Engineer: The target is the Myb-like domain-containing protein from Rhizophagus irregularis.

Target sequence: MENHQENTWPLYEEMLLFELVNEHGKKDWTLIASELAAKSFKKSSERTATNCKIKYDELFSNYYNPFIQQ

Starting binder: SKKEEKEIKKLKKEAEKIRKLAKTDPKNLKKYLKEAKKIFKKAIKFSPTKESIQLAKLAFGIMFQVSGMIEQQNQ

This is the structural model for those sequences.
């Protein structure tokens, strides 16, 4: 099984991730992860720059369809 | 509660309207993003039912779609 169980996030954390990316842009994932962990009361080891970027990319690819406008 | 169910139905209709407006009125995408975020925040405060979770997922999907459209405009 290739899927990761720890990649399943509560919806409120997914919203926090979205807001932080919207505020800071898609470049400073260390800052995004630090603020996300603080706001969600999780350890920094549970919400790293890498897994925040991976999670955001998964969410974006699942929900954004660039062909709707075409 | 019955009040929550009525509000969820109202918010679902608002979310679908936002989705349509983002397609037909793309000059106001930042406004529609803000509105979709507001609906999501309301949805996660309701009692966790099949209906409130469906609303939260609908609004969240709209947020990502509109965010992608904003990025496309900036290209």
């Amino acid at each position: 099984m290739e899927n990761h169980q720890e990649n399943t996030w509560p919806l409120y954390e997914e919203m926090l991730l979205f807001e932080l990316v919207n505020e800071h842009g898609k470049k400073d994932w260390t800052l995004i992860a630090s603020e996300l962990a603080a706001k969600s009361f999780k350890k920094s080891s549970e919400r790293t720059a890498t897994n925040c970027k991976i999670k955001y990319d998964e969410l974006f690819s699942n929900y954004y369809n660039p062909f709707i406008q075409q | 509660s019955k009040k929550e169910e009525k509000e969820i139905k109202k918010l679902k209709k608002e979310a679908e309207k936002i989705r349509k407006l983002a397609k037909t009125d793309p000059k106001n995408l930042k406004k529609y993003l803000k509105e979709a975020k507001k609906i999501f925040k309301k949805a996660i405060k309701f009692s966790p039912t099949k209906e409130s979770i469906q609303l939260a997922k609908l609004a969240f999907g709209i947020m990502f779609q509109v965010s992608g459209m904003i990025e496309q405009q900036n290209q």

Analyst: Nothing here is measured; every structure and every effect on binding is a computed prediction.

Engineer: The first design puts A56R, F64Y and E71F into the binder's third helix. The start has no reliable placement on the target, so their old contacts are unknown. Is binding worse or better?

Analyst: Worse, by prediction. This design can't be placed reliably either, so contacts offer no explanation.

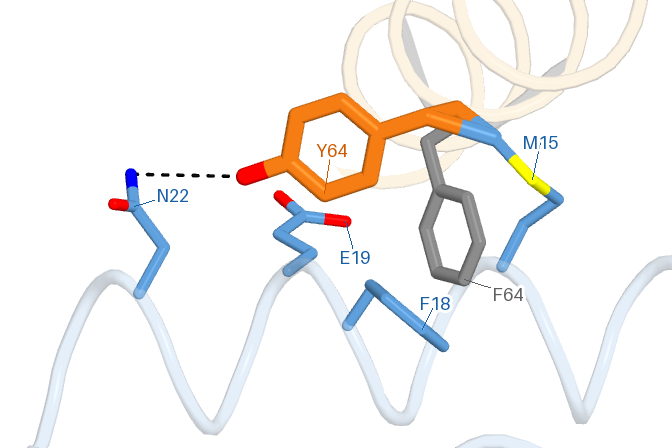
F64Y, with the old binder overlaid, near target M15, F18, E19 and N22; close-ups show old side chains gray, new ones orange and target residues blue. The close-ups each come from a single predicted structure, whose polar contacts are dashed; only those that persist from model to model count as bonds in the text.

Engineer: I'm deciding whether to order F60D, at another binder position with unknown contacts. Does it beat the start?

Analyst: No, predicted binding drops. Placement stays uncertain, though trading a hydrophobic ring for a charge may remove a useful surface.

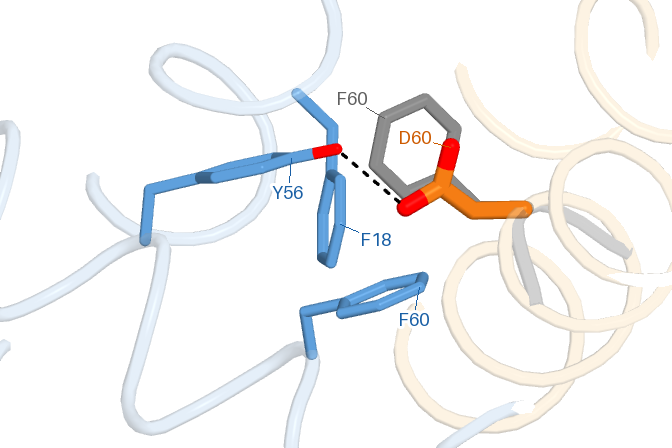
F60D, with the old binder overlaid, near target F18, Y56 and F60.

Engineer: How does S67K look? That third-helix serine has no established partners.

Analyst: Promising: predicted binding improves, and this becomes the running best. A definite pose emerges, with the lysine lying against target F18 and hydrogen-bonding to target N22. Its long carbon chain and polar tip probably suit that pairing of a ring and an amide.

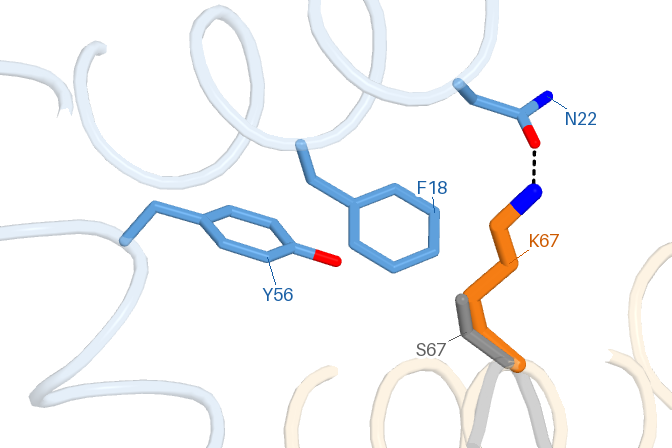
S67K with target F18, N22 and Y56.

Engineer: Tell me if R19Y, F60L, F64A and Q65N together compromise binding. Binder R19, in the first helix, has no lasting contact. Binder F60 meets target E14, M15, F18 and L59; binder F64 meets target F18, Y56, L59, F60 and Y63; binder Q65 grazes target Y63, Y64 and Q69.

Analyst: Yes, severely, in the prediction, and the pose becomes uncertain. Removing the ring at 64 plausibly empties a hydrophobic patch, but four substitutions share the blame.

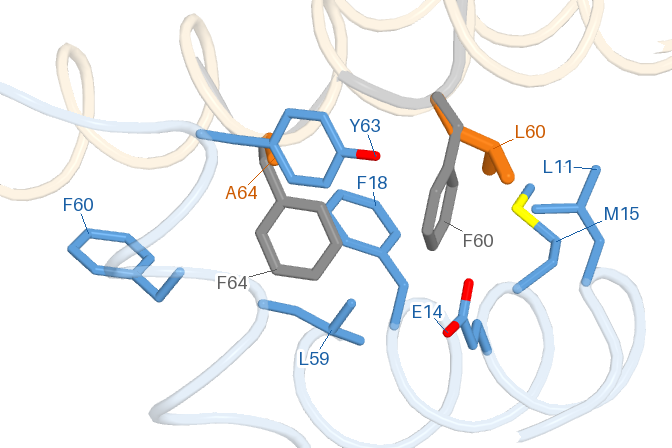
F64A and F60L overlaid on the earlier pose, with target L11, E14, M15, F18, L59, F60 and Y63.

Engineer: Is binding worse or better with F60L alone, replacing the ring against target E14, M15, F18 and L59?

Analyst: Better, as modelled, so it joins S67K in the running best. Leucine keeps only target E14 and M15. Fewer contacts don't explain a gain, though a smaller hydrophobic side chain may let the helix seat more comfortably.

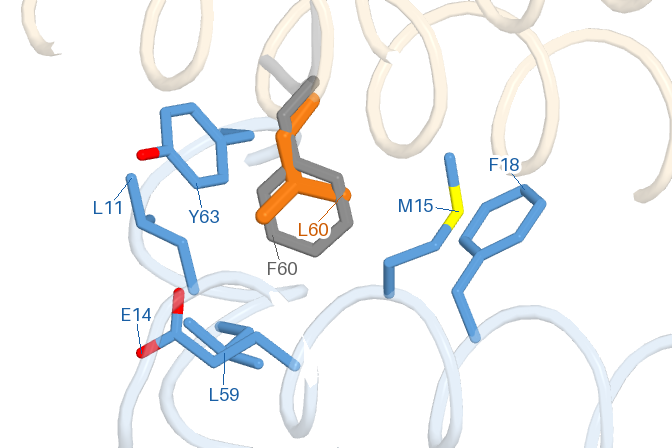
F60L with target L11, E14, M15, F18, L59 and Y63.

Engineer: Should I order F40Y, K57I and K67Y together? Binder F40, in the second helix, rests on target L11 and M15, K57 on target L11, and K67 engages target F18 and N22.

Analyst: Predicted binding drops sharply, with no dependable pose. Losing the lysine that first settled the complex could matter, as could a hydroxyl among hydrophobic neighbors at 40.

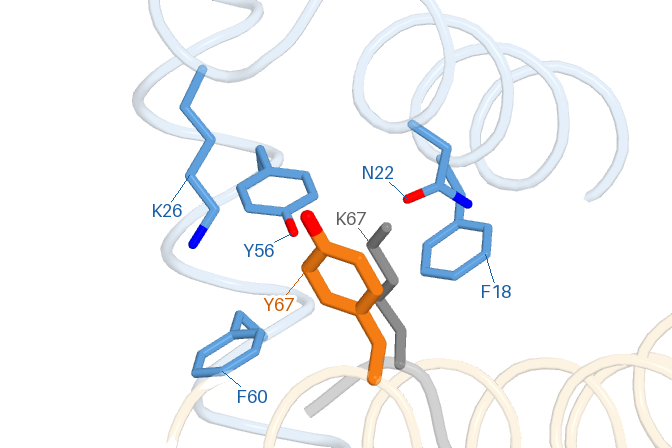
K67Y with target F18, N22, K26, Y56 and F60.

Engineer: How do K37N, F64W, M69Y and E71Q look? Binder K37 and E71 form salt bridges with target E19 and K26, respectively. F64 fills the target's aromatic patch, and M69 brushes target Y64.

Analyst: Very poor: predicted binding deteriorates greatly and the placement is unclear. Both salt bridges lose a charge, and tryptophan may crowd the patch; these effects can't be separated.

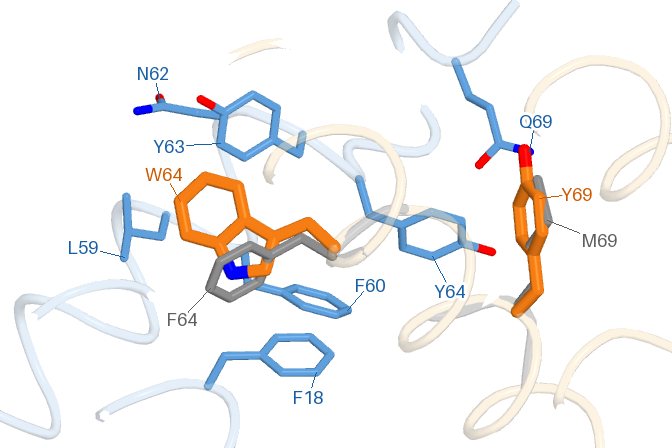
F64W and M69Y overlaid on the earlier pose, with target F18, L59, F60, Y63 and Y64.

Engineer: Tell me if K57R, L60E, Q65E and E71Q compromise binding. In order, the old residues touch target L11; E14 and M15; Y63, Y64 and Q69, lightly; and K26.

Analyst: Yes, heavily, according to the prediction, which finds no trustworthy pose. Glutamate at 60 would face the like-charged target E14, making it one suspect alongside the lost bridge to target K26.

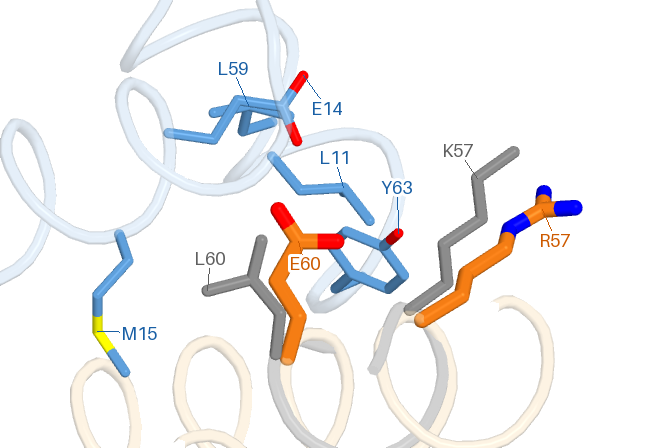
L60E and K57R overlaid on the earlier pose, with target L11, E14, M15, L59 and Y63.

Engineer: Is binding worse or better with L60Q, Q65E and E71G? Those three old residues have the same partners as before.

Analyst: Far worse, as computed, and the binder sits differently. Q60 now lies against target F18, hydrogen-bonding to its backbone and to target Y56. E65 skims target Y64, and G71 has no lasting contact. The new bonds apparently don't repay the lost hydrophobic contact and salt bridge.

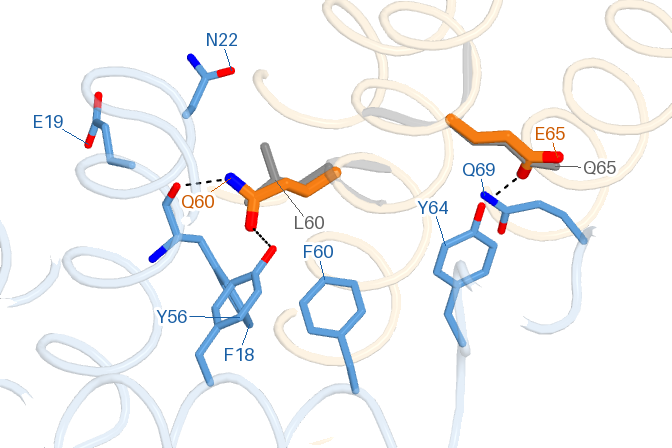
L60Q and Q65E, with the old binder overlaid, near target F18, Y56, F60 and Y64.

Engineer: I'm considering F64I alone, replacing the ring among target F18, Y56, L59, F60 and Y63. Does it beat the running best?

Analyst: No, predicted binding drops. Isoleucine keeps those partners except Y56. Binder K23 gains target I68, and binder Q65 gains target Y64 and a hydrogen bond to target N65's backbone. Even so, a branched side chain probably fills this patch less well than a flat ring.

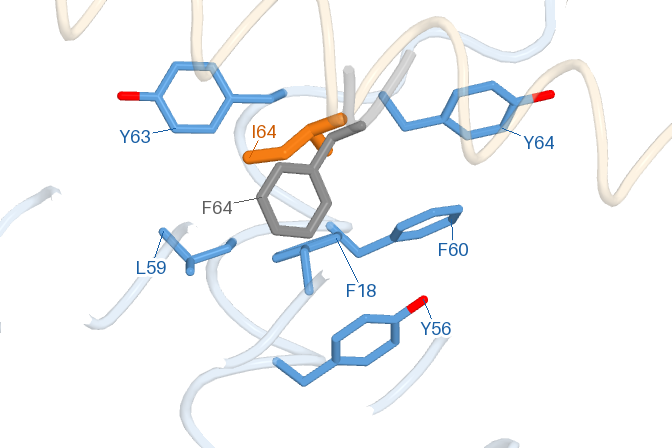
F64I with target F18, Y56, L59, F60, Y63 and Y64.

Engineer: How do I53T, K67S and Q72L look? Binder I53 grazes target L11, K67 engages target F18 and N22, and Q72 brushes target Y64.

Analyst: Poor; modelled binding deteriorates. T53 still grazes target L11 and L72 settles against target Y64, but binder K37 loses its packing with target E19. S67 keeps target F18 without the N22 hydrogen bond, a likely cost given lysine's earlier advantage.

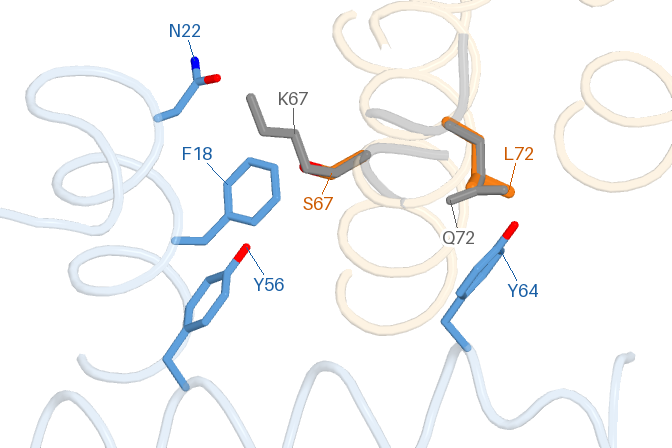
K67S and Q72L with target F18, N22, Y56 and Y64.

Engineer: Tell me if E4D, I44M, M69L and Q72E compromise binding. Binder E4 and I44, in the first and second helices, make no lasting contact; M69 and Q72 skim target Y64.

Analyst: They don't; they strengthen predicted binding, and all four enter the running best. M44 now brushes target L11 and Y12, D4 stays clear, and L69 and E72 still skim target Y64. Such light contacts don't explain the gain.

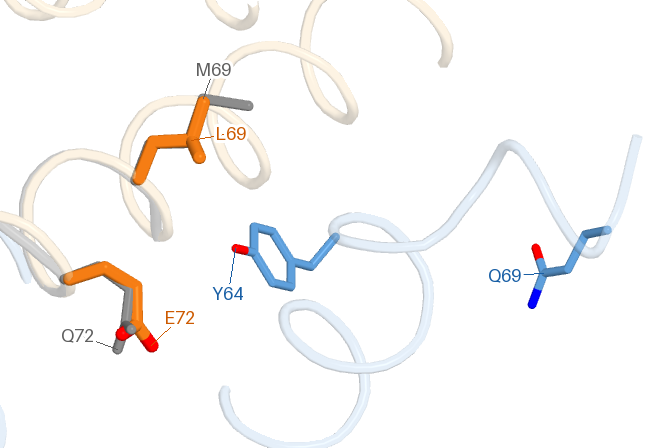
Q72E and M69L with target Y64 and Q69.

Engineer: Is binding worse or better with F46L, I53T and K57R? Binder F46 sits in a loop without steady contact, I53 grazes target L11, and K57 rests against it.

Analyst: Better, by prediction, and all three carry forward. L46 and T53 leave contacts unchanged, while R57 keeps target L11 and adds a salt bridge to target E14. That bridge is a plausible contributor, but it isn't isolated, and K57R also appeared in a losing combination.

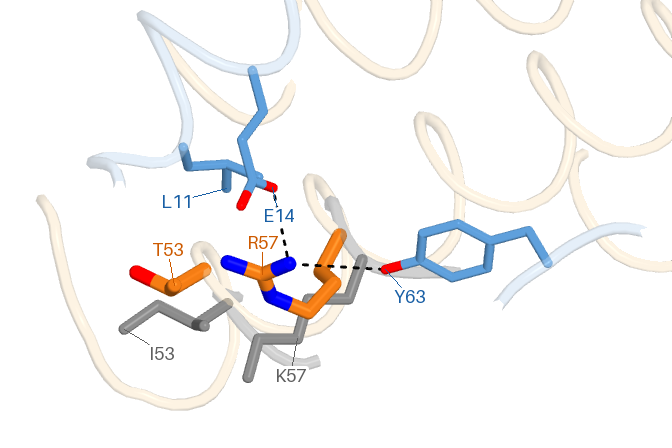
K57R and I53T with target L11, E14 and Y63.

Engineer: Is a design with L33I, F40M, M44T and R57G worth ordering? Binder L33 meets target F18, F40 meets target L11 and M15, M44 brushes target Y12, and R57 holds target L11 and E14.

Analyst: Its predicted binding is far worse. I33 and M40 keep their partners, T44 loses contact, and binder M63 leaves target M15. G57 only skims target L11 and Y63. Glycine forfeits the salt bridge and may loosen the helix, though the other substitutions could contribute.

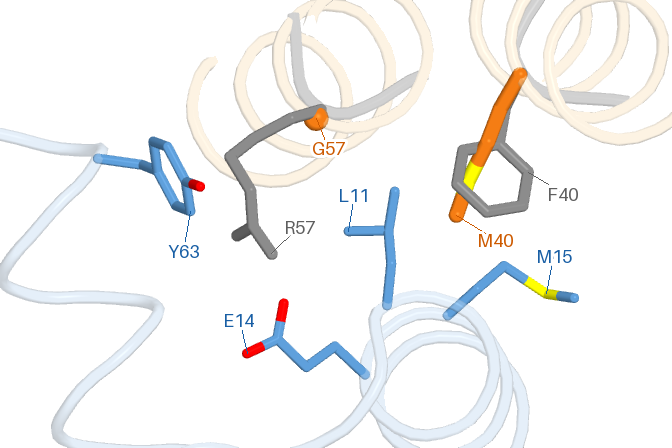
F40M and R57G with target L11, E14, M15 and Y63.

Engineer: How does F64I look on this running best, where the ring still meets target F18, Y56, L59, F60 and Y63?

Analyst: Very poor; computed binding falls steeply. Target Y56 is lost again, and binder Q65 leaves target Y63. Binder K67 now rests against target N22 without hydrogen-bonding. The ring seems to support neighboring contacts as well as its own.

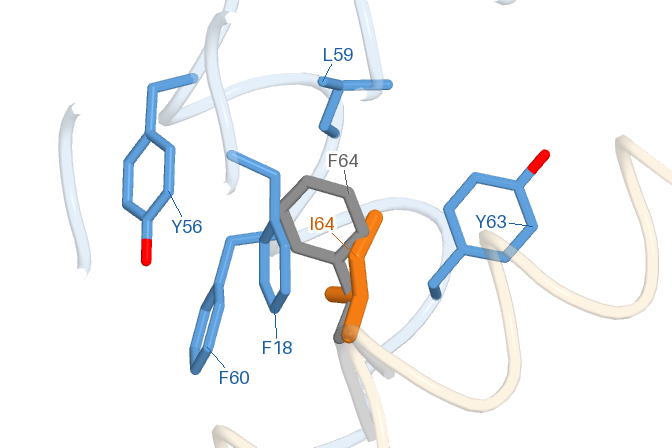
F64I with target F18, Y56, L59, F60 and Y63.

Engineer: Tell me if F40E compromises binding. The old ring covers target L11 and M15.

Analyst: Yes, greatly, as modelled. Glutamate keeps only target M15, which gains binder M44 but loses binder M63. A carboxylate is probably costly to bury against this hydrophobic pair.

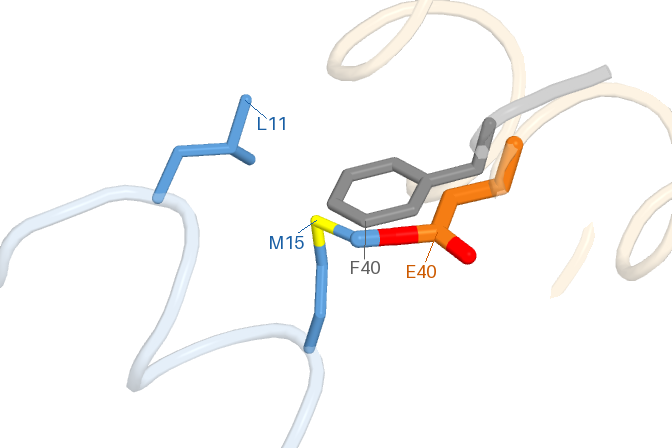
F40E with target L11 and M15.

Engineer: Is binding worse or better with A56P, R57L, F64Y and E71D? Binder A56 grazes target L11, R57 holds target L11 and E14, F64 fills the aromatic patch, and E71 pairs with target K26.

Analyst: Far worse, in the prediction. P56 still grazes target L11 and D71 keeps its bridge. But L57 merely skims target L11 and Y63, the new tyrosine misses target F60, and binder K67 loses its hydrogen bond to target N22. Proline may also distort the helix, so no single cause stands out.

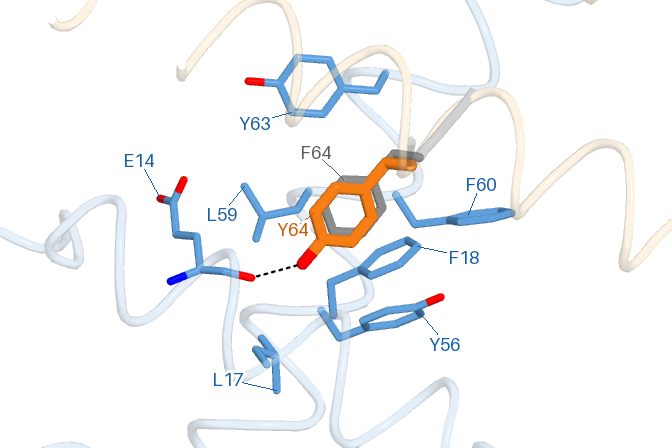
F64Y with target E14, L17, F18, Y56, L59, F60 and Y63.

Engineer: I'm weighing M63D, where the binder's methionine lies across target M15 and F18. Does it bind better or worse than the running best?

Analyst: Much worse; predicted binding drops and the pose becomes unreliable. A short, charged aspartate probably can't cover those hydrophobic side chains.

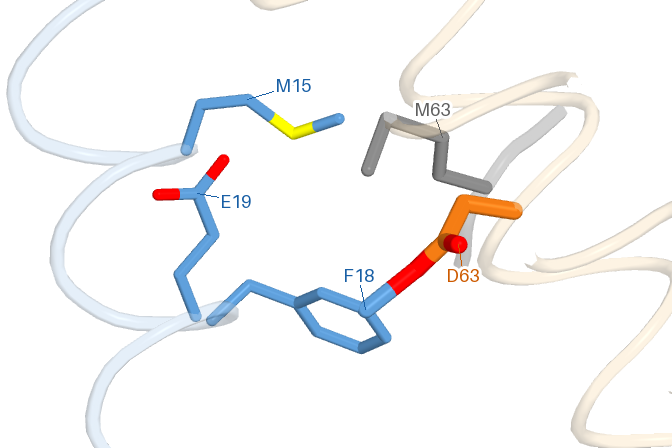
M63D with target M15, F18 and E19.

Engineer: Which design is best overall?

Analyst: The one carrying E4D, I44M, F46L, I53T, K57R, F60L, S67K, M69L and Q72E. It is predicted to bind far better than the start, with a confidently modelled interface.

Final binder: SKKDEKEIKKLKKEAEKIRKLAKTDPKNLKKYLKEAKKIFKKAMKLSPTKESTQLARLALGIMFQVKGLIEEQNQ

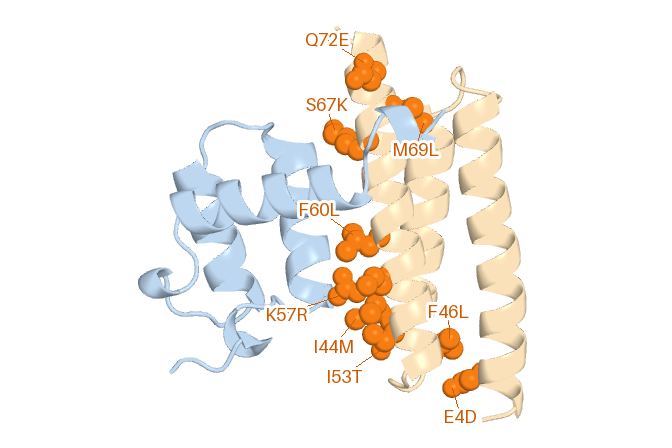
The final complex, target pale blue and binder pale orange, with side chains that differ from the start as orange spheres.

Engineer: What does this target want from a binder?

Analyst: The predictions favor a hydrophobic center supplied by the binder's second and third helices. They favor phenylalanine at binder 64 for the patch of target F18, Y56, L59, F60 and Y63. Binder F40, L60 and M63 surround target M15, with leucine preferred over phenylalanine at 60, and binder L33 helps cover target F18.

Around that center, they favor lysine at binder 67, spanning target F18 and N22. The best design also pairs binder K37 with target E19, R57 with target E14 and E71 with target K26, though none of those bridges is tested alone. Binder Q65, L69 and E72 line the edge at target Y63 and Y64, where preferences are less clear.

The predictions argue against acidic side chains at binder 40, 60 and 63, and against isoleucine at 64. More tentatively, since the evidence comes from combinations, they disfavor other replacements at 64, removing the salt-bridge charges, and putting glycine or proline into the third helix.